Side-chain replacements in a minibinder against a Delftia phage tail assembly protein

The target is a phage tail assembly protein from Delftia.

Target sequence: MTGKTEVTDKPQAATQNTVGGRPCVTVTLETPIKREGGDLAKIQIIKPQTGDLRGVSLVDLMQMNTDAIVKVLPRVTHPSIVPHEVKDMDISDVLQVGTELVNFLLPASARDQAGV

Starting binder sequence: EAYLAELAAEFKKNYPGTYERLVKAVNLVVRKGDKSGLEELAKVMKEFSPEERGDVARVINYIALEGSKPVKDKEKALKAFIDIVSMLLNVALQ

Here is the predicted structure of the unmutated complex.
Amino acid sequence: MTGKTEVTDKPQAATQNTVGGRPCVTVTLETPIKREGGDLAKIQIIKPQTGDLRGVSLVDLMQMNTDAIVKVLPRVTHPSIVPHEVKDMDISDVLQVGTELVNFLLPASARDQAGV
Amino acid sequence: EAYLAELAAEFKKNYPGTYERLVKAVNLVVRKGDKSGLEELAKVMKEFSPEERGDVARVINYIALEGSKPVKDKEKALKAFIDIVSMLLNVALQ
Repeated sequence: MTGKTEVTDKPQAATQNTVGGRPCVTVTLETPIKREGGDLAKIQIIKPQTGDLRGVSLVDLMQMNTDAIVKVLPRVTHPSIVPHEVKDMDISDVLQVGTELVNFLLPASARDQAGV
Repeated sequence: EAYLAELAAEFKKNYPGTYERLVKAVNLVVRKGDKSGLEELAKVMKEFSPEERGDVARVINYIALEGSKPVKDKEKALKAFIDIVSMLLNVALQ
């Protein structure tokens, strides 16, 4: 008469935090990236630094030039994704990743400081 | 995503009329390809102080993401999203 199933369900909390001084956010991909050794379903988007944008004009990025996105994402993802994987990403995942990148590039939120 | 949704909900509570302007302008771009929506979005951002523009841009970012989800033509939705976020960055970084 002992049928208890132990369920341990803990979300990995460290969702947005910074370790080593760079803010990041985790994105769960609707379409995991296929890799040898297992599909990649989650990636971290790391706040871009000036060097991560090197070789990419702000104009091209603002016009969402495909070459610009293909150059930047490998530099600001963990695990780092490669250019051909970027080209094959589902559009809904590109929208999600793009939203997080825009959030990082916008000026710091005054409300975040007030909400400490 | 939850952060942006909470920011947008708070903005809607505080500025309900402005929020409606943002939604209508985003839908002009995303659903109809009407780039006059970009001009309206930029105008709304400029009505806020420089210190507030980053948060207004985040609200627009969220509205654009949510407005793009039901669009069946995903390449069209991506193109419209790109136009919106390019405008956001241009205005907010000035």

All structures and binding outcomes here are computed predictions, and none has been measured experimentally.

The first candidate carries Phe81His, in binder helix 5, where the phenylalanine rests against target Leu95, Gly98 and Thr99. In terms of predicted binding, this is neither a gain nor a loss, so the starting design remains the parent sequence. Histidine keeps only the Leu95 contact, and new contacts elsewhere may make up the difference.

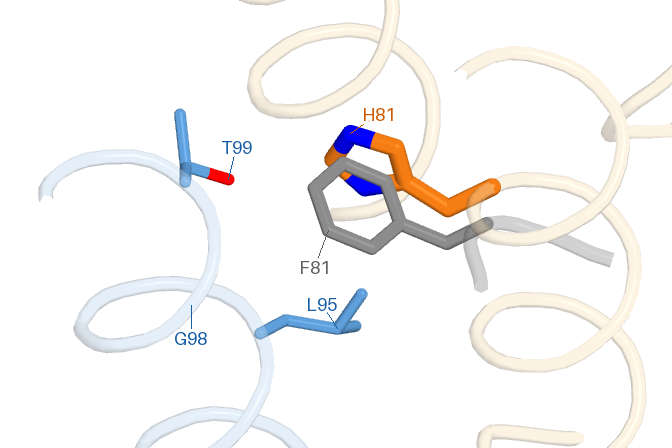
Phe81His beside target Leu95, Gly98 and Thr99, with the old side chain in gray, the new one in orange and target residues in blue. Only one of the repeated predictions is pictured each time, with dashes for its possible hydrogen bonds; some don't hold up in repeat predictions, and the text doesn't count them.

Leu89Ala shortens a helix 5 side chain that lies against target Leu105 and Leu106. The replacement is predicted to improve binding and enters the parent sequence. Binder Ala89 and Val85 now touch target Met62, and binder Ser86 hydrogen-bonds to target Gln63, while binder Ala92 leaves target Pro107. Less bulk may let this version of the helix settle toward Met62 and Gln63.

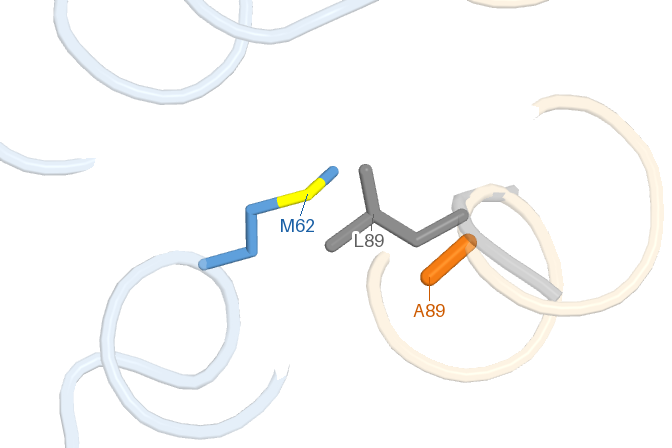
Leu89Ala beside target Met62, with the earlier binder superimposed on the new pose.

Glu1Tyr changes the binder's N-terminal residue, which touches target Val25 and sits near the like charge of target Glu100. All told, this candidate is expected to bind far more weakly, and it is dropped. No reliable bound arrangement emerges. An aromatic ring may be too bulky here, even though it removes the charge repulsion.

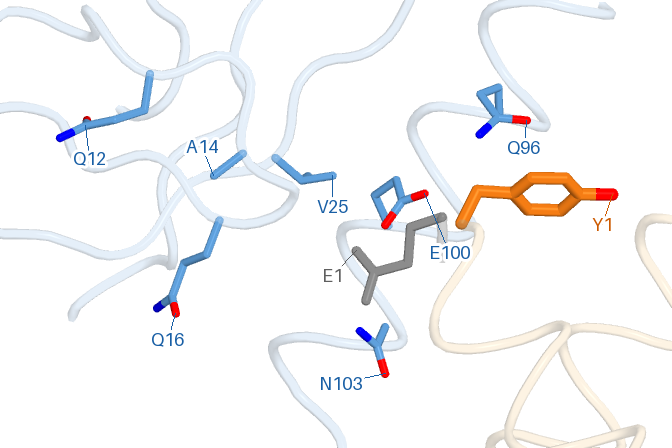
Glu1Tyr with target residues including Val25, Gln96, Glu100 and Asn103.

Glu10Arg reverses a charge in helix 1, where the glutamate forms a salt bridge with target Arg111. In modelled binding it is about level with the parent sequence, which keeps Glu10. Arginine finds no lasting partner on the target, which suggests that the salt bridge is dispensable, as solvent-exposed ion pairs often are.

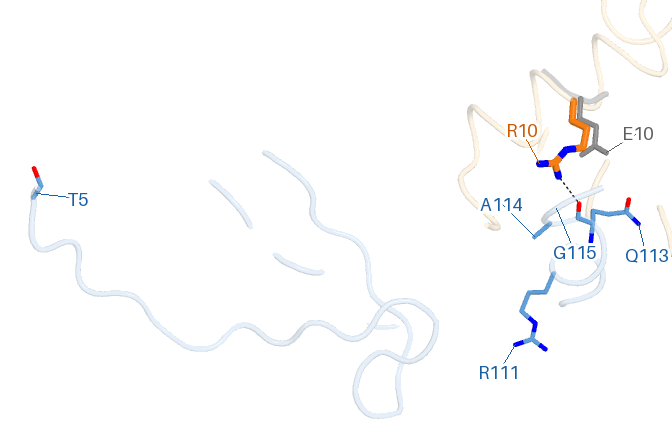
Glu10Arg with target residues including Arg111, Gln113 and Ala114.

Asn61Tyr/Glu75Ala alters helices 4 and 5. Binder Asn61 hydrogen-bonds to the backbone of target Thr99 and touches Thr99 and Val102, while binder Glu75 lies against target Ile91. The pair is predicted to impair binding severely and is discarded. The binder can no longer be placed with confidence. Crowding of the target helix by tyrosine is plausible, but the two effects cannot be separated.

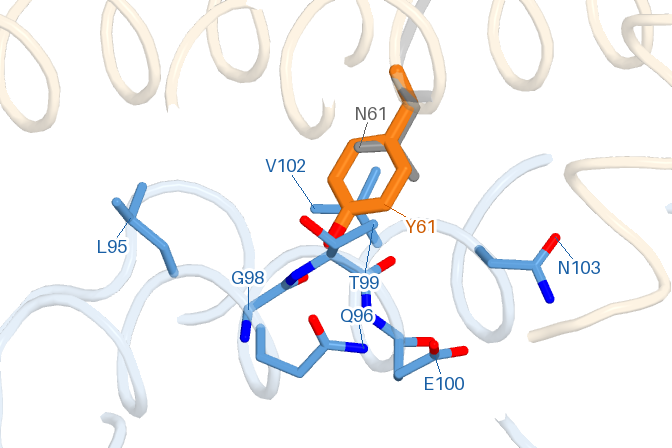
Asn61Tyr, overlaid on the earlier design's pose, with target residues including Thr99, Val102 and Asn103.

Arg58Gln replaces a helix 4 arginine that hydrogen-bonds to the backbone of target Asn103, Leu106 and Pro107, bonds to the Asn103 side chain and leans on Leu106. Overall, the candidate is computed to bind far more weakly, so Arg58 stays. No dependable complex is obtained. Glutamine probably lacks the reach and the spread of donors with which arginine engages the backbone carbonyls.

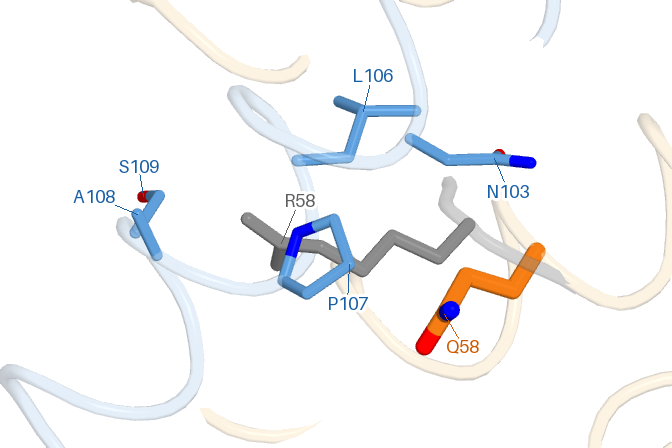
Arg58Gln with target Asn103 and Leu106 through Ser109.

Ile82Gln/Val85Asn puts amides on helix 5, where Ile82 touches target Gln63 and Val85 touches target Met62 and Val102. For predicted binding, the pair is an improvement over the parent sequence, and both replacements are carried forward. Gln82 lies against target Met64 and hydrogen-bonds to its backbone, and Asn85 meets target Gln63 and Met64. Binder Asn61 loses its bond to target Thr99. Amides may suit the accessible backbone of this stretch, though neither replacement can be credited alone.

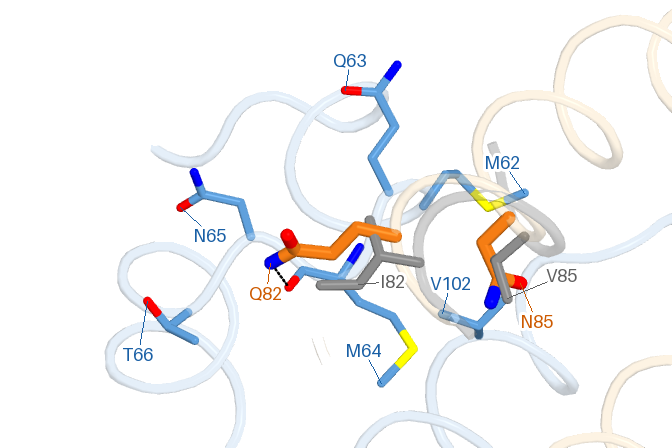
Ile82Gln/Val85Asn with target Met62 through Thr66 and Val102.

Ala57Val enlarges a helix 4 residue that sits against target Leu106. It probably makes no difference to modelled binding and is not kept. Valine touches the same leucine and reaches nothing else, so its extra methyl groups appear to add little.

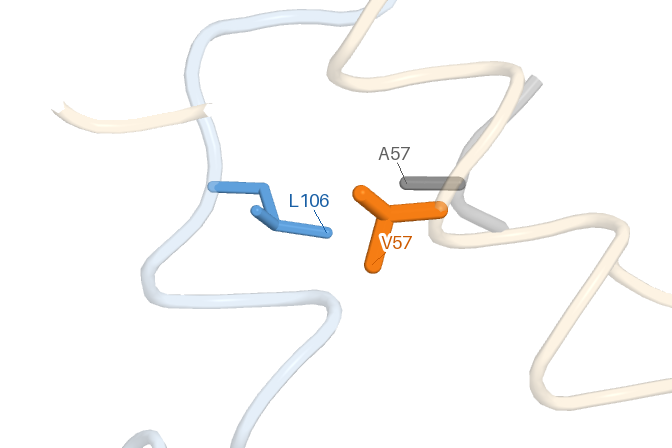
Ala57Val beside target Leu106.

Lys74Glu reverses the charge of a helix 5 residue that lies along target Ile91. On balance, this candidate is expected to bind more weakly, and the lysine is retained. Glutamate still touches Ile91 but sits close to target Asp90, so repulsion between the carboxylates is the likely cost.

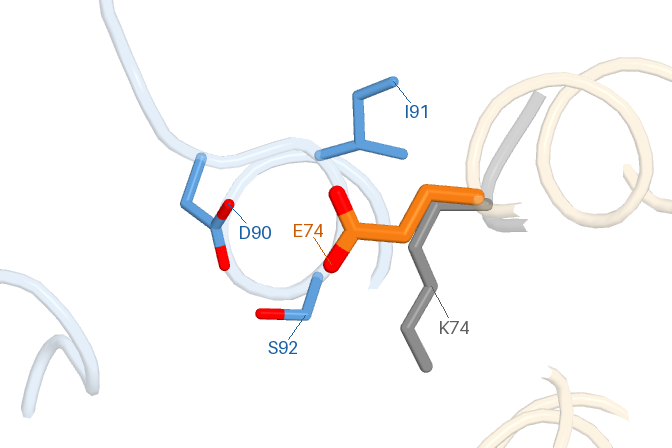
Lys74Glu with target Asp90, Ile91 and Ser92.

Ala89Leu returns leucine to the helix 5 position where alanine touches target Met62. In terms of computed binding, this is a step up, and it joins the parent sequence. Leucine now lies against target Val59, Met62 and Gln63, whereas in the starting design it met Leu105 and Leu106. Only binder positions 82 and 85 have changed since alanine was preferred, so the new residues there probably steer leucine toward a surface where its bulk is useful.

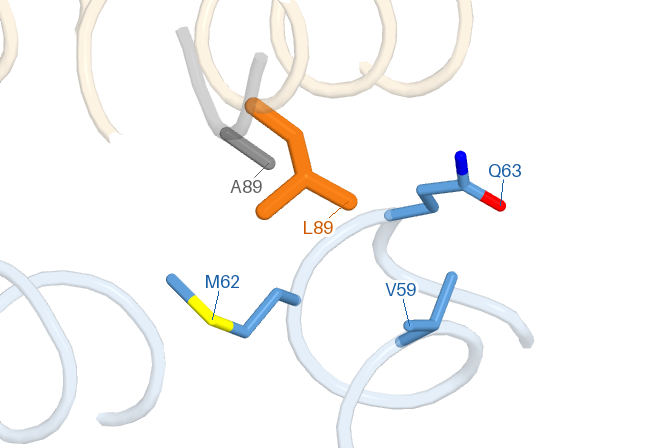
Ala89Leu with target Val59, Met62 and Gln63.

Arg58Asn puts a short amide in place of the helix 4 arginine, which still bonds to target Asn103, Leu106 and Pro107. The replacement is predicted to weaken binding greatly and is rejected. As with glutamine, no trustworthy bound structure results, which supports the idea that this site needs the long reach of the guanidinium group.

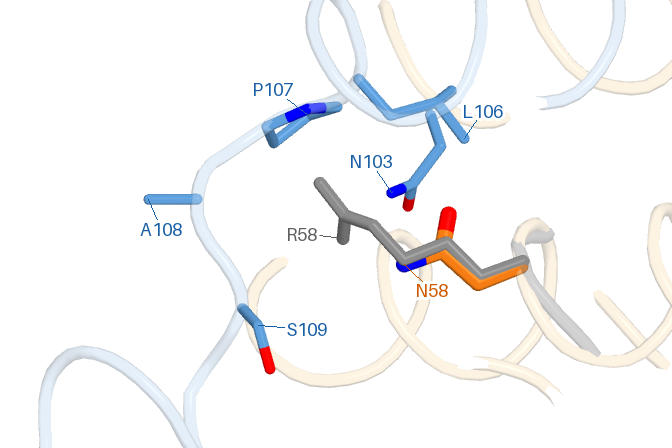
Arg58Asn, overlaid on the earlier design's pose, with target Asn103 and Leu106 through Ser109.

Ala92Leu lengthens a residue near the end of helix 5 that has no consistent target contact in the parent sequence. All told, the candidate is modelled to bind more strongly, and the replacement is kept. Leucine reaches target Pro107, probably burying nonpolar surface on the proline ring that alanine is too short to cover.

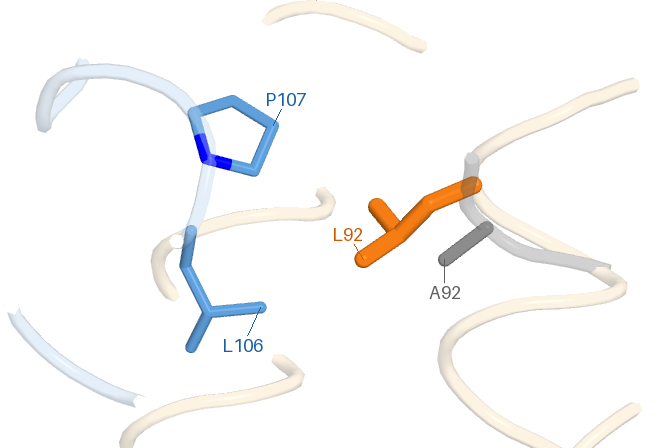
Ala92Leu with target Leu106 and Pro107.

Ser86Glu adds a charge to helix 5, where serine touches target Gln63. Predicted binding shows neither gain nor loss, and the parent sequence keeps serine. Glutamate rests on the same glutamine and forms no salt bridge, which may be why the charge brings nothing.

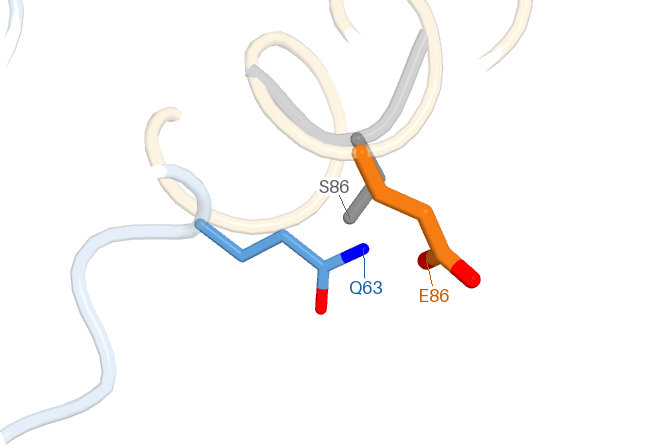
Ser86Glu beside target Gln63.

Glu51Asn removes a charge from a helix 4 residue that only grazes target Ala110 and Gln113. It is expected to leave binding about the same and is not adopted. Asparagine brushes those residues just as lightly, so the position seems too peripheral to matter much.

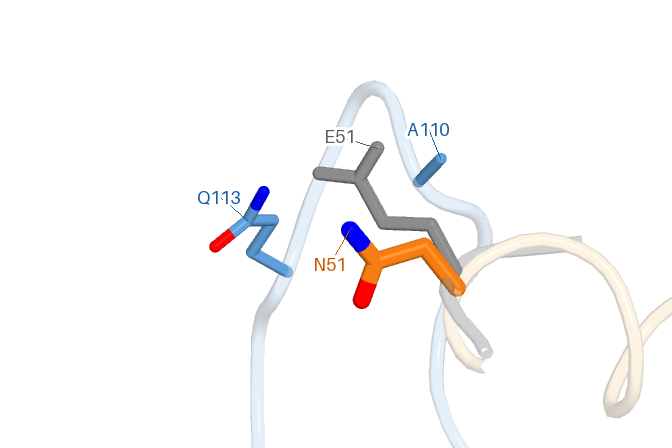
Glu51Asn with target Ala110 and Gln113.

Glu6Arg reverses a helix 1 charge that has no regular partner on the target. Overall, the candidate is computed to bind no differently, and the parent sequence stands. Arginine also makes no lasting contact, which likely explains the indifference to charge.

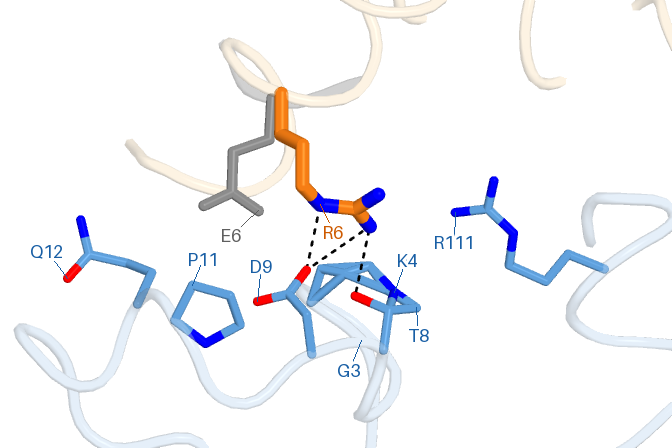
Glu6Arg with target residues including Lys4, Asp9 and Arg111.

Glu1Ser/Met45Ser changes the N-terminus and helix 3. Binder Glu1 touches target Val25 and hydrogen-bonds through its backbone to target Glu100, with the two negative charges close together, while binder Met45 has no persistent target contact. In predicted binding, the pair improves on the parent sequence, and both replacements are carried forward. Ser1 keeps the backbone bond and adds a side-chain hydrogen bond to Glu100, and Ser45 finds no regular partner. Trading repulsion for a hydrogen bond without tyrosine's bulk is a plausible reason, but a contribution from position 45 cannot be excluded.

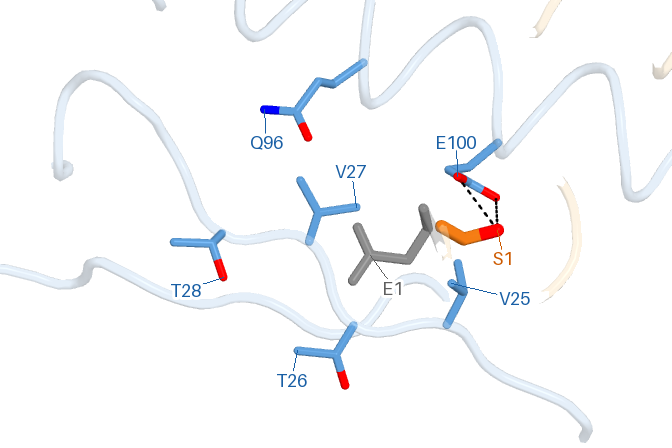
Glu1Ser with target residues including Val25, Gln96 and Glu100.

Ala57His/Glu75Met alters a helix 4 residue touching target Leu106 and a helix 5 residue touching target Ile91. The pair probably has no effect on modelled binding and is not retained. Each new side chain keeps the partner of the old one, suggesting that both positions are tolerant, although opposing effects could cancel.

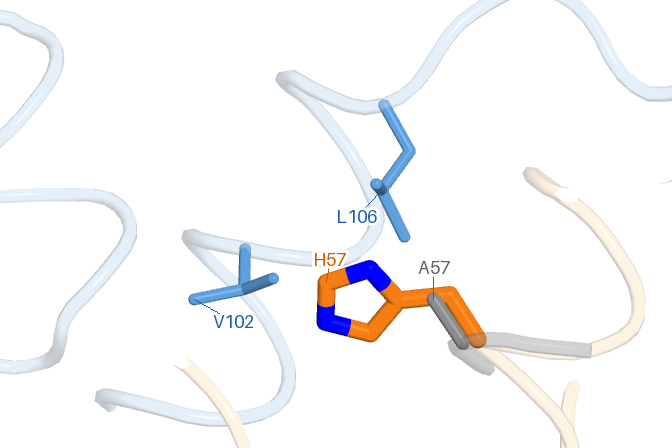
Ala57His with target Val102 and Leu106.

The best design overall is the Glu1Ser/Met45Ser candidate, which differs from the start by Glu1Ser/Met45Ser/Ile82Gln/Val85Asn/Ala92Leu. It is predicted to bind far better than the starting design, and its interface is modelled with confidence.

Final binder sequence: SAYLAELAAEFKKNYPGTYERLVKAVNLVVRKGDKSGLEELAKVSKEFSPEERGDVARVINYIALEGSKPVKDKEKALKAFQDINSMLLNVLLQ

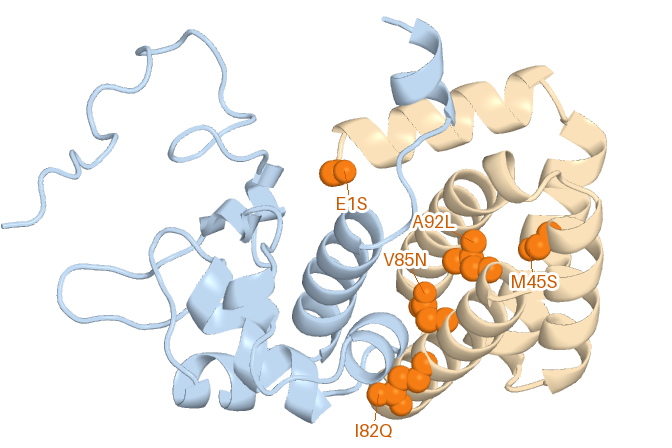
The whole final complex, with the target in pale blue, the binder in pale orange and side chains that differ from the start as orange spheres.

Above all, the predictions favor arginine at binder position 58, bonded to the target backbone at Asn103, Leu106 and Pro107. Along helix 5 they favor Gln82 and Asn85 as a pair against target Gln63 and Met64, leucine at 92 on target Pro107, and leucine at 89 on target Val59 and Met62, provided that amide pair is present. Binder Leu65, Leu78 and Phe81 give nonpolar cover to target Leu95, although histidine is tolerated at 81 and the other two are untested. Near the target's acidic residues, the preference is for lysine at 74 and a small hydrogen-bonding serine at 1, the latter tested only together with Met45Ser.

The predictions argue against a shorter amide at binder position 58, an acid at 74 beside target Asp90, tyrosine at the N-terminus, and the Asn61Tyr/Glu75Ala combination. The replacements tried at binder positions 6, 10, 51, 57 and 86 leave predicted binding about the same, so these appear to offer the most freedom.